# Mutating a nanobody against a Marinomonas reductase

The target is CDP-6-deoxy-L-threo-D-glycero-4-hexulose-3-dehydrase reductase from Marinomonas.

Target sequence: MNMNNKRISLQQGTSEKHFPATEESILEVLIAHSVPIKHACQNGTCGICLTPLITGEIDYGSRQPRGLSDKEQAAGYFLPCIAKCKTDIRIGPPKVKVHR

Starting nanobody, numbered sequentially: QVQLVESGGGLVQTGDSLRLSCAASGRLDSIAIMGWFRQAPGKERELVAAIRLIDGDTYYADFAKGRFTISRDNAKNMLYLRMSSLKPEDTAVYYCAAIEPVPSGGTLRNLYYWGQGTQVTVSS

Co-folded model of the target and the binder:
Amino acid sequence: MNMNNKRISLQQGTSEKHFPATEESILEVLIAHSVPIKHACQNGTCGICLTPLITGEIDYGSRQPRGLSDKEQAAGYFLPCIAKCKTDIRIGPPKVKVHR
Amino acid sequence: QVQLVESGGGLVQTGDSLRLSCAASGRLDSIAIMGWFRQAPGKERELVAAIRLIDGDTYYADFAKGRFTISRDNAKNMLYLRMSSLKPEDTAVYYCAAIEPVPSGGTLRNLYYWGQGTQVTVSS
């Protein structure tokens, strides 16, 4: 199994938790560590997994973040369900939006 | 196109408080996050605290929690870091940063704008 050696740091309230990135999406890593995050489509369409990116870079690969509006991107949000770490990242608590 | 000018650093003693200031100017409409980073000699630059401009949410590194407070004056485009209970390990150059999210070829990058840095030295 290929470890990409990147770290995900999650700020929740007054605590910060750290998880190793894997070959799976950031969503899968968060779910595997019991982080509360809502998800539905898991293909970037609905945007329910919306999460703040504080520092670092992510890669959507060939996927398109269709559920991420231009305003959300400009405010520093991303979609973990189709994203992998390109660098160590620091994220805030996942936001919830109602898909229409 | 973003200019950041830090001030307020200096030599202080263990247990002292200090407030850093950062004046921001230029094209700020694309900036999502402002923050403070620090770099001690021989170490990599590390996040101290950040604030998301759209909603005011704050984020702190573990070493900063309970001791440091980031705040922002929107009307003056000023960013502050109030540091209390300073320790010798807080000795570093402190940098103001503005962070612009930029999509590029299937990635989402953060483009950083940096100030010149201000030295904080904490003696025992």
């Amino acid at each position: 199994m290929n470890m990409n050696n990147k770290r995900i740091s999650l700020q929740q309230g007054t605590s910060e938790k750290h998880f190793p990135a894997t070959e799976e999406s950031i969503l899968e890593v968060l779910i595997a560590h019991s982080v509360p995050i809502k998800h539905a489509c898991q293909n970037g369409t609905c945007g329910i997994c919306l999460t703040p990116l504080i520092t670092g870079e992510i890669d959507y690969g060939s996927r398109q973040p269709r559920g991420l509006s231009d305003k959300e991107q400009a405010a520093g949000y991303f979609l973990p369900c189709i994203a992998k770490c390109k660098t160590d990242i620091r994220i805030g608590p996942p936001k919830v939006k109602v898909h229409r | 196109q973003v200019q950041l000018v830090e001030s307020g650093g200096g030599l202080v003693q263990t247990g002292d408080s200090l407030r850093l200031s950062c004046a921001a100017s230029g094209r700020l409409d694309s900036i999502a996050i402002m923050g403070w980073f620090r770099q001690a000699p021989g170490k990599e630059r590390e996040l101290v605290a950040a604030i998301r401009l759209i909603d005011g949410d704050t984020y702190y590194a573990d070493f900063a929690k309970g001791r440091f407070t980031i705040s922002r004056d929107n009307a003056k485009n000023m960013l502050y870091l109030r540091m209390s209970s300073l320790k010798p390990e807080d000795t570093a150059v402190y940098y103001c940063a503005a962070i612009e999210p930029v999509p590029s070829g299937g990635t989402l990058r953060n483009l950083y704008y940096w100030g010149q840095g201000t030295q904080v030295t904490v003696s025992s």

All structures and binding changes here are computed predictions, not laboratory measurements.

## Glutamine in place of Asp57, aspartate in place of Gly106

Predicted binding worsens sharply, and the mutant has no reliable pose. Originally, Asp57 in CDR2 forms a salt bridge with target Lys95, and Gly106 in CDR3 hydrogen-bonds to target Tyr60, backbone to backbone. Either mutation could be responsible, and neither is kept.

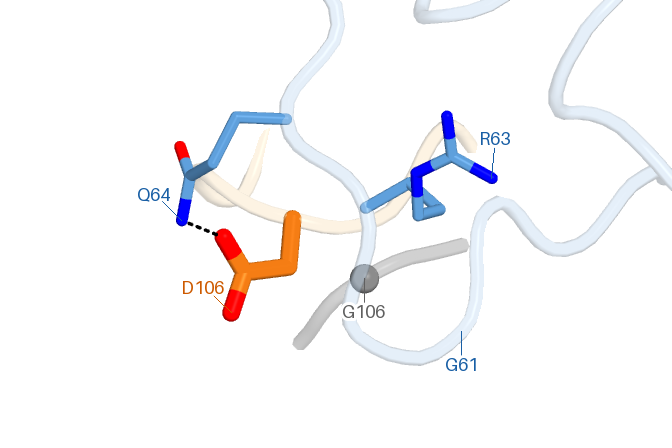
Aspartate at 106 near target Gly61, Arg63 and Gln64, with the old residue gray, the new orange and the target blue. These views use one predicted model apiece and draw its polar contacts as dashes; the text follows the consensus of the predictions, so the two can differ.

## Serine in place of Gly106

This mutant is predicted to outperform the starting nanobody and becomes the working design. Serine keeps the backbone bond to target Tyr60, packs against target Gly61 and hydrogen-bonds to target Asp59. A small hydroxyl is a natural partner for that carboxylate, which probably explains the gain.

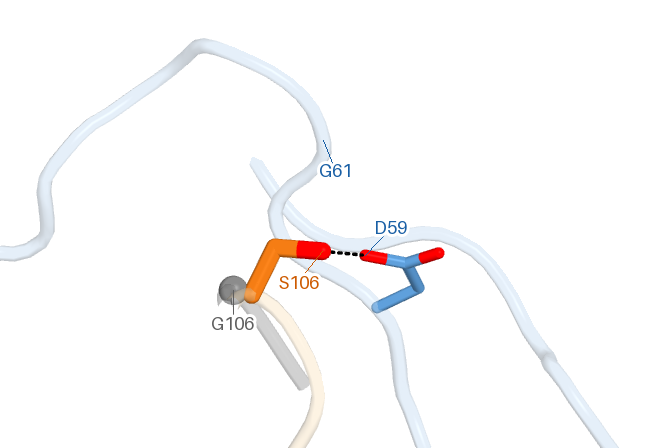
Serine at 106 with target Asp59 and Gly61.

## Asparagine in place of Ser106

With asparagine installed, the nanobody is expected to bind less well. It contacts target Tyr60 and bonds to the backbone of target Gly61, but loses the bond to target Asp59. That appears to be a poor trade, so serine stays.

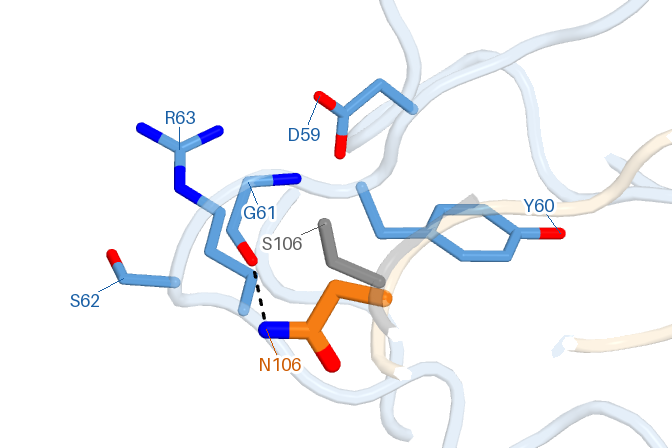
Asparagine at 106 beside target Asp59 through Arg63.

## Leucine in place of Ile54

This CDR2 mutation is neutral for predicted binding. Both isomers rest against target Ala75, a contact apparently indifferent to where the side chain branches. The working design keeps isoleucine.

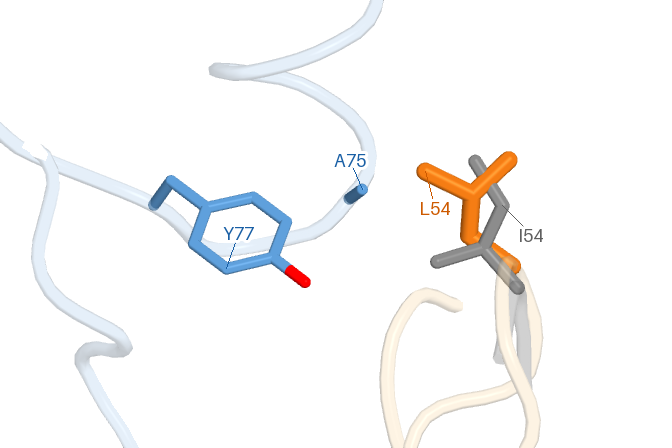
Leucine at 54 with target Ala75 and Tyr77.

## Serine in place of Thr107

The predicted effect is neutral, and threonine stays. In CDR3, threonine packs against target Asp59 and Lys86, whereas serine touches target Glu57 and hydrogen-bonds to that lysine. The new bond may offset the lost packing and a few contacts that lapse elsewhere.

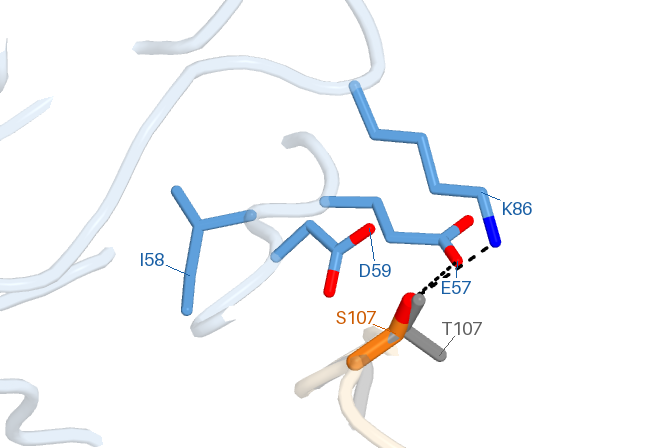
Serine at 107 with target Glu57, Ile58, Asp59 and Lys86.

## Glutamine in place of Asp57, phenylalanine in place of Leu108

Modelled binding worsens, and both mutations are dropped. Phenylalanine retains leucine's contacts with target Leu53, Ile58 and Gln73 and adds target Gly76 and Phe78. Uncharged Gln57 gives up the salt bridge to target Lys95 and finds no stable partner. That loss is a plausible cause, though the ring may also contribute.

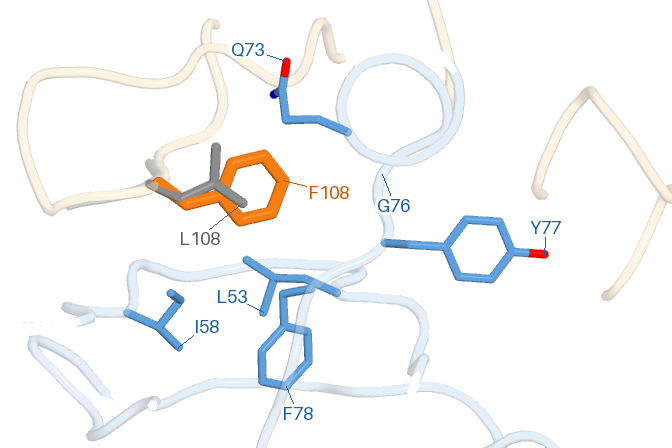
Phenylalanine at 108 among target Leu53, Ile58, Gln73 and Gly76 through Phe78.

## Glutamine in place of Arg52, phenylalanine in place of Asp55

This CDR2 mutant is predicted to trail the working design and is discarded. Arg52 packs against target Pro52 and Tyr77, and both original residues hydrogen-bond to that tyrosine. Gln52 shifts to target Ala75, while Phe55 lies against target Lys71, Ala75 and Tyr77. The added packing may not repay the lost bonds to the tyrosine.

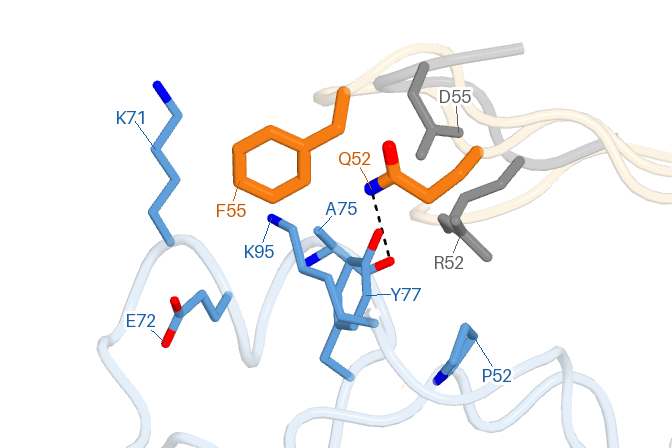
Glutamine at 52 and phenylalanine at 55 near target Pro52, Lys71, Ala75, Tyr77 and Lys95.

## Leucine in place of Ile54, alanine in place of Ser106

Together these should make an inferior binder, according to the prediction, and neither is kept. Leu54 still touches target Ala75 and was neutral alone, which points to alanine. It preserves the contacts with target Tyr60 and Gly61 but has no hydroxyl for target Asp59.

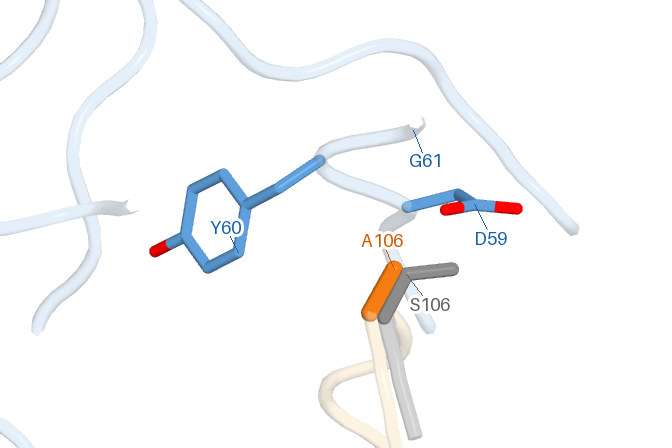
Alanine at 106 with target Asp59, Tyr60 and Gly61.

## Arginine in place of Pro101, proline in place of Tyr112

This CDR3 pair is highly unfavorable for predicted binding, leaves no dependable pose and is dropped. Pro101 sits against target Ala74 and Gly76, while Tyr112 only grazes target Thr55 and Gly56. Removing one proline and adding another could reshape the loop, but the contacts cannot establish the cause.

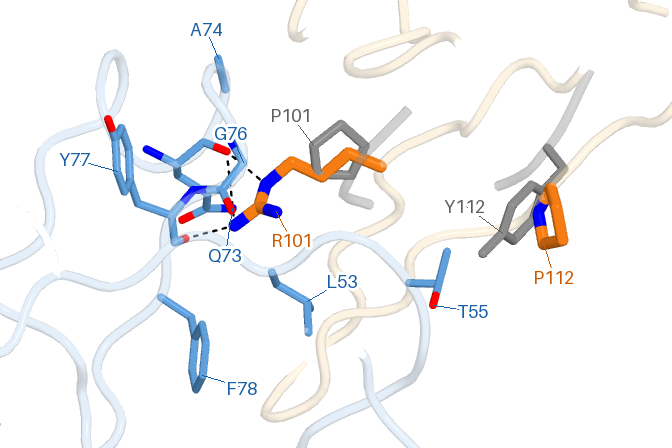
Arginine at 101 and proline at 112 near target Leu53, Thr55, Ala74 and Gly76.

## Threonine in place of Pro103

The computed effect is neutral. Either residue packs against target Gln73, so this CDR3 position does not seem to need proline's rigidity. The working design is unchanged.

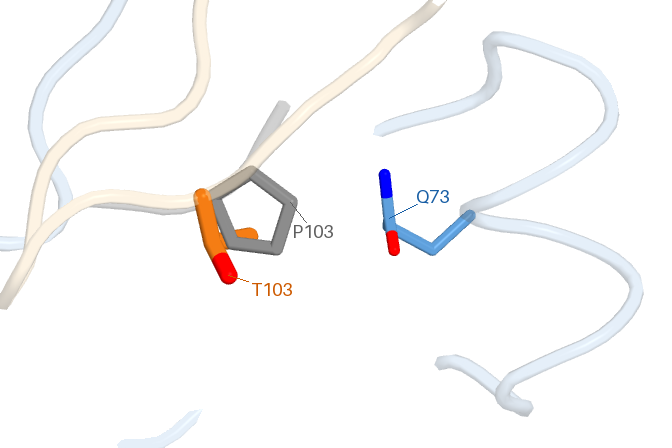
Threonine at 103 with target Gln73.

## Isoleucine in place of Thr107

Predicted binding improves, and isoleucine joins the working design. Its partners remain target Asp59 and Lys86, so no new contact explains the gain. The larger, nonpolar side chain may simply fit better against the carbon portions of those charged residues.

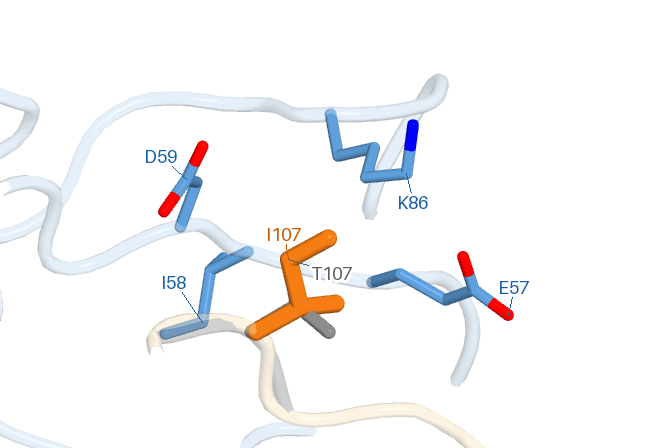
Isoleucine at 107 with target Glu57, Ile58, Asp59 and Lys86.

## Methionine in place of Tyr59

This mutant is predicted to perform far worse than the working design, so tyrosine stays. The CDR2 tyrosine spans target Gln11, Ile54 and Gly92, and methionine loses the glycine contact. A flat, rigid ring probably covers this surface better than a flexible chain.

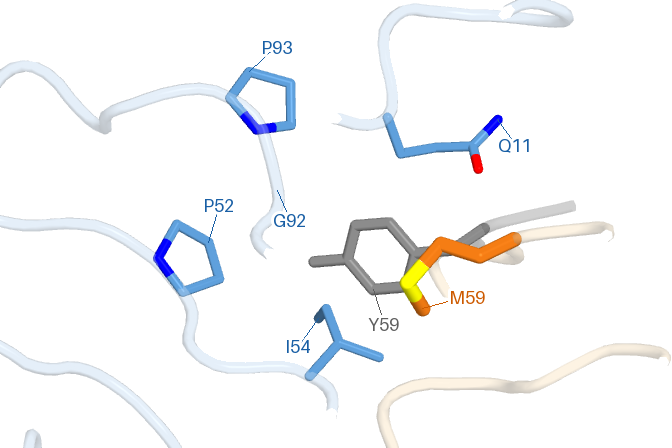
Methionine at 59 with target Gln11, Pro52, Ile54, Gly92 and Pro93.

## Leucine in place of Arg52

With leucine here, the nanobody is expected to be an equivalent binder, and arginine is retained. Leucine still packs against target Pro52 and Tyr77 but lacks arginine's bonds to the backbone of target Leu53 and Ala75. Packing therefore seems to matter more here than positive charge.

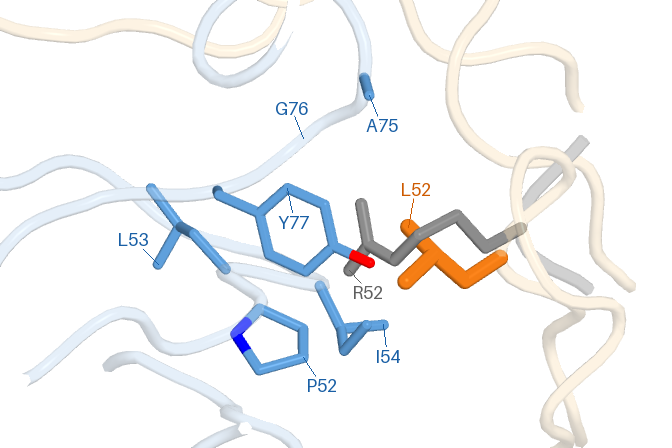
Leucine at 52 near target Pro52, Leu53, Ala75 and Tyr77.

## Leucine in place of Ile33, glutamine in place of Asn110

The pair is favorable for predicted binding, and both enter the working design. In CDR1, leucine touches target Ile54 just as isoleucine did. In CDR3, glutamine keeps asparagine's bond to the backbone of target Gly56, reaches the backbone of target Ile54 too, and bonds through its own backbone to target Glu57. Its extra length may help, but neither mutation is tested alone.

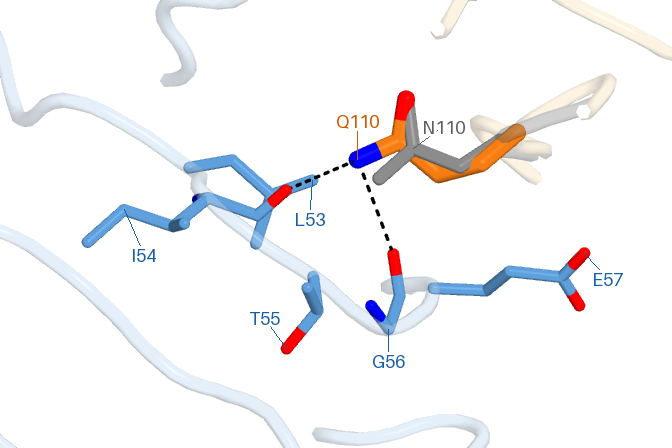
Glutamine at 110 along target Leu53 through Glu57.

## Glutamate in place of Leu33

The predicted effect is unfavorable, and leucine stays. Glutamate still meets target Ile54, but a charge is probably costly against that hydrophobic side chain. The nanobody's Phe37, Arg52 and Asp55 also lose contacts, with target Thr55, Leu53 and Tyr77 respectively.

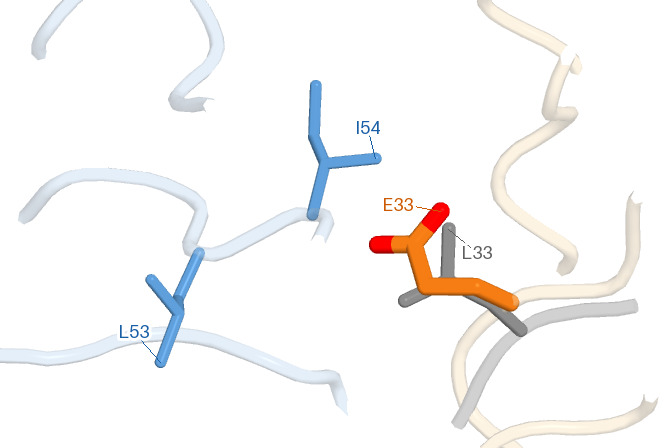
Glutamate at 33 with target Leu53 and Ile54.

## Phenylalanine in place of Leu33

Modelled binding holds, and the working design is unchanged. The ring extends the packing from target Ile54 to target Leu53 and Gly76. Meanwhile, the nanobody's Arg52 loses target Pro52 and its bonds to the target backbone, gaining a bond to target Tyr77. These changes may cancel out.

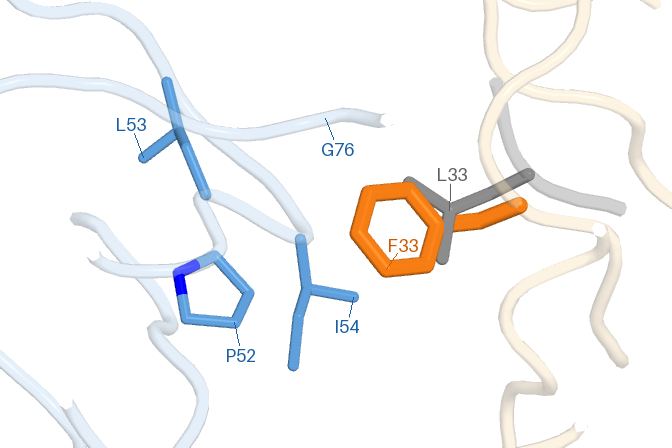
Phenylalanine at 33 with target Pro52, Leu53, Ile54 and Gly76.

## Asparagine in place of Ile107, tyrosine in place of Leu108

This mutant is predicted to fall far below the working design and is discarded. Asn107 hydrogen-bonds to target Lys86 but no longer packs against target Asp59. Tyr108 keeps leucine's hold on target Ile58 and adds target Leu53, Gln73, Gly76 and Phe78, while the nanobody's Gln110 loses its bonds to target Ile54 and Glu57. The bulky ring may displace the loop, though the two mutations cannot be separated.

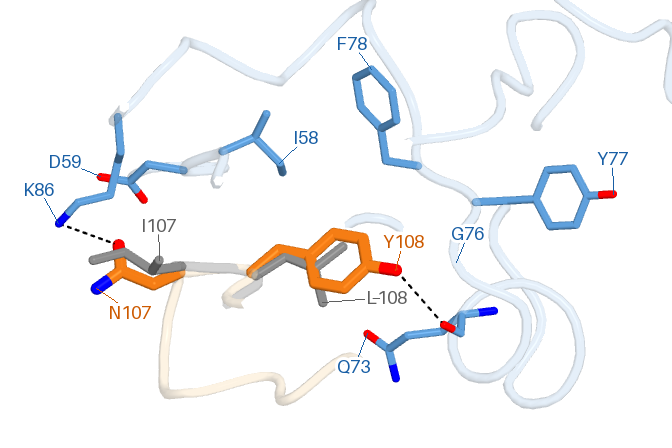
Asparagine at 107 and tyrosine at 108 near target Ile58, Asp59, Gln73, Phe78 and Lys86.

## The resulting design

The best design carries Leu33, Ser106, Ile107 and Gln110. It is predicted to bind far better than the starting nanobody, with a confidently modelled interface.

Final sequence: QVQLVESGGGLVQTGDSLRLSCAASGRLDSIALMGWFRQAPGKERELVAAIRLIDGDTYYADFAKGRFTISRDNAKNMLYLRMSSLKPEDTAVYYCAAIEPVPSGSILRQLYYWGQGTQVTVSS

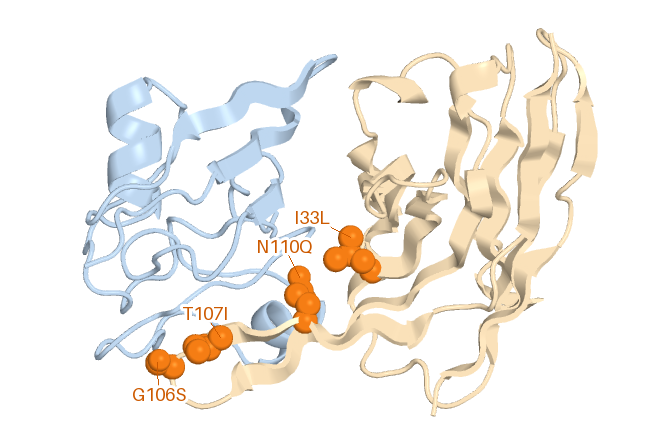
The final complex, with the target pale blue, the nanobody pale orange and the mutated side chains as orange spheres.

## What this target wants from a binder

The predictions favor a CDR3 that bonds along the backbone of target Ile54 through Tyr60. On the nanobody, that means serine at 106 to reach target Asp59, nonpolar isoleucine at 107, leucine at 108 and probably glutamine at 110. They also favor the ring of Tyr59 and a hydrophobic residue at 33, both against target Ile54, and suggest keeping Asp55 and Asp57 facing target Tyr77 and Lys95. Positions 52, 54 and 103 tolerate substitutions that preserve their packing.

The predictions argue against glutamate at 33, methionine at 59, and replacements at 106 that lose the bond to target Asp59. Aromatic rings at 108, glutamine at 57 and proline changes at 101 and 112 also warrant caution, although they appear only in double mutants.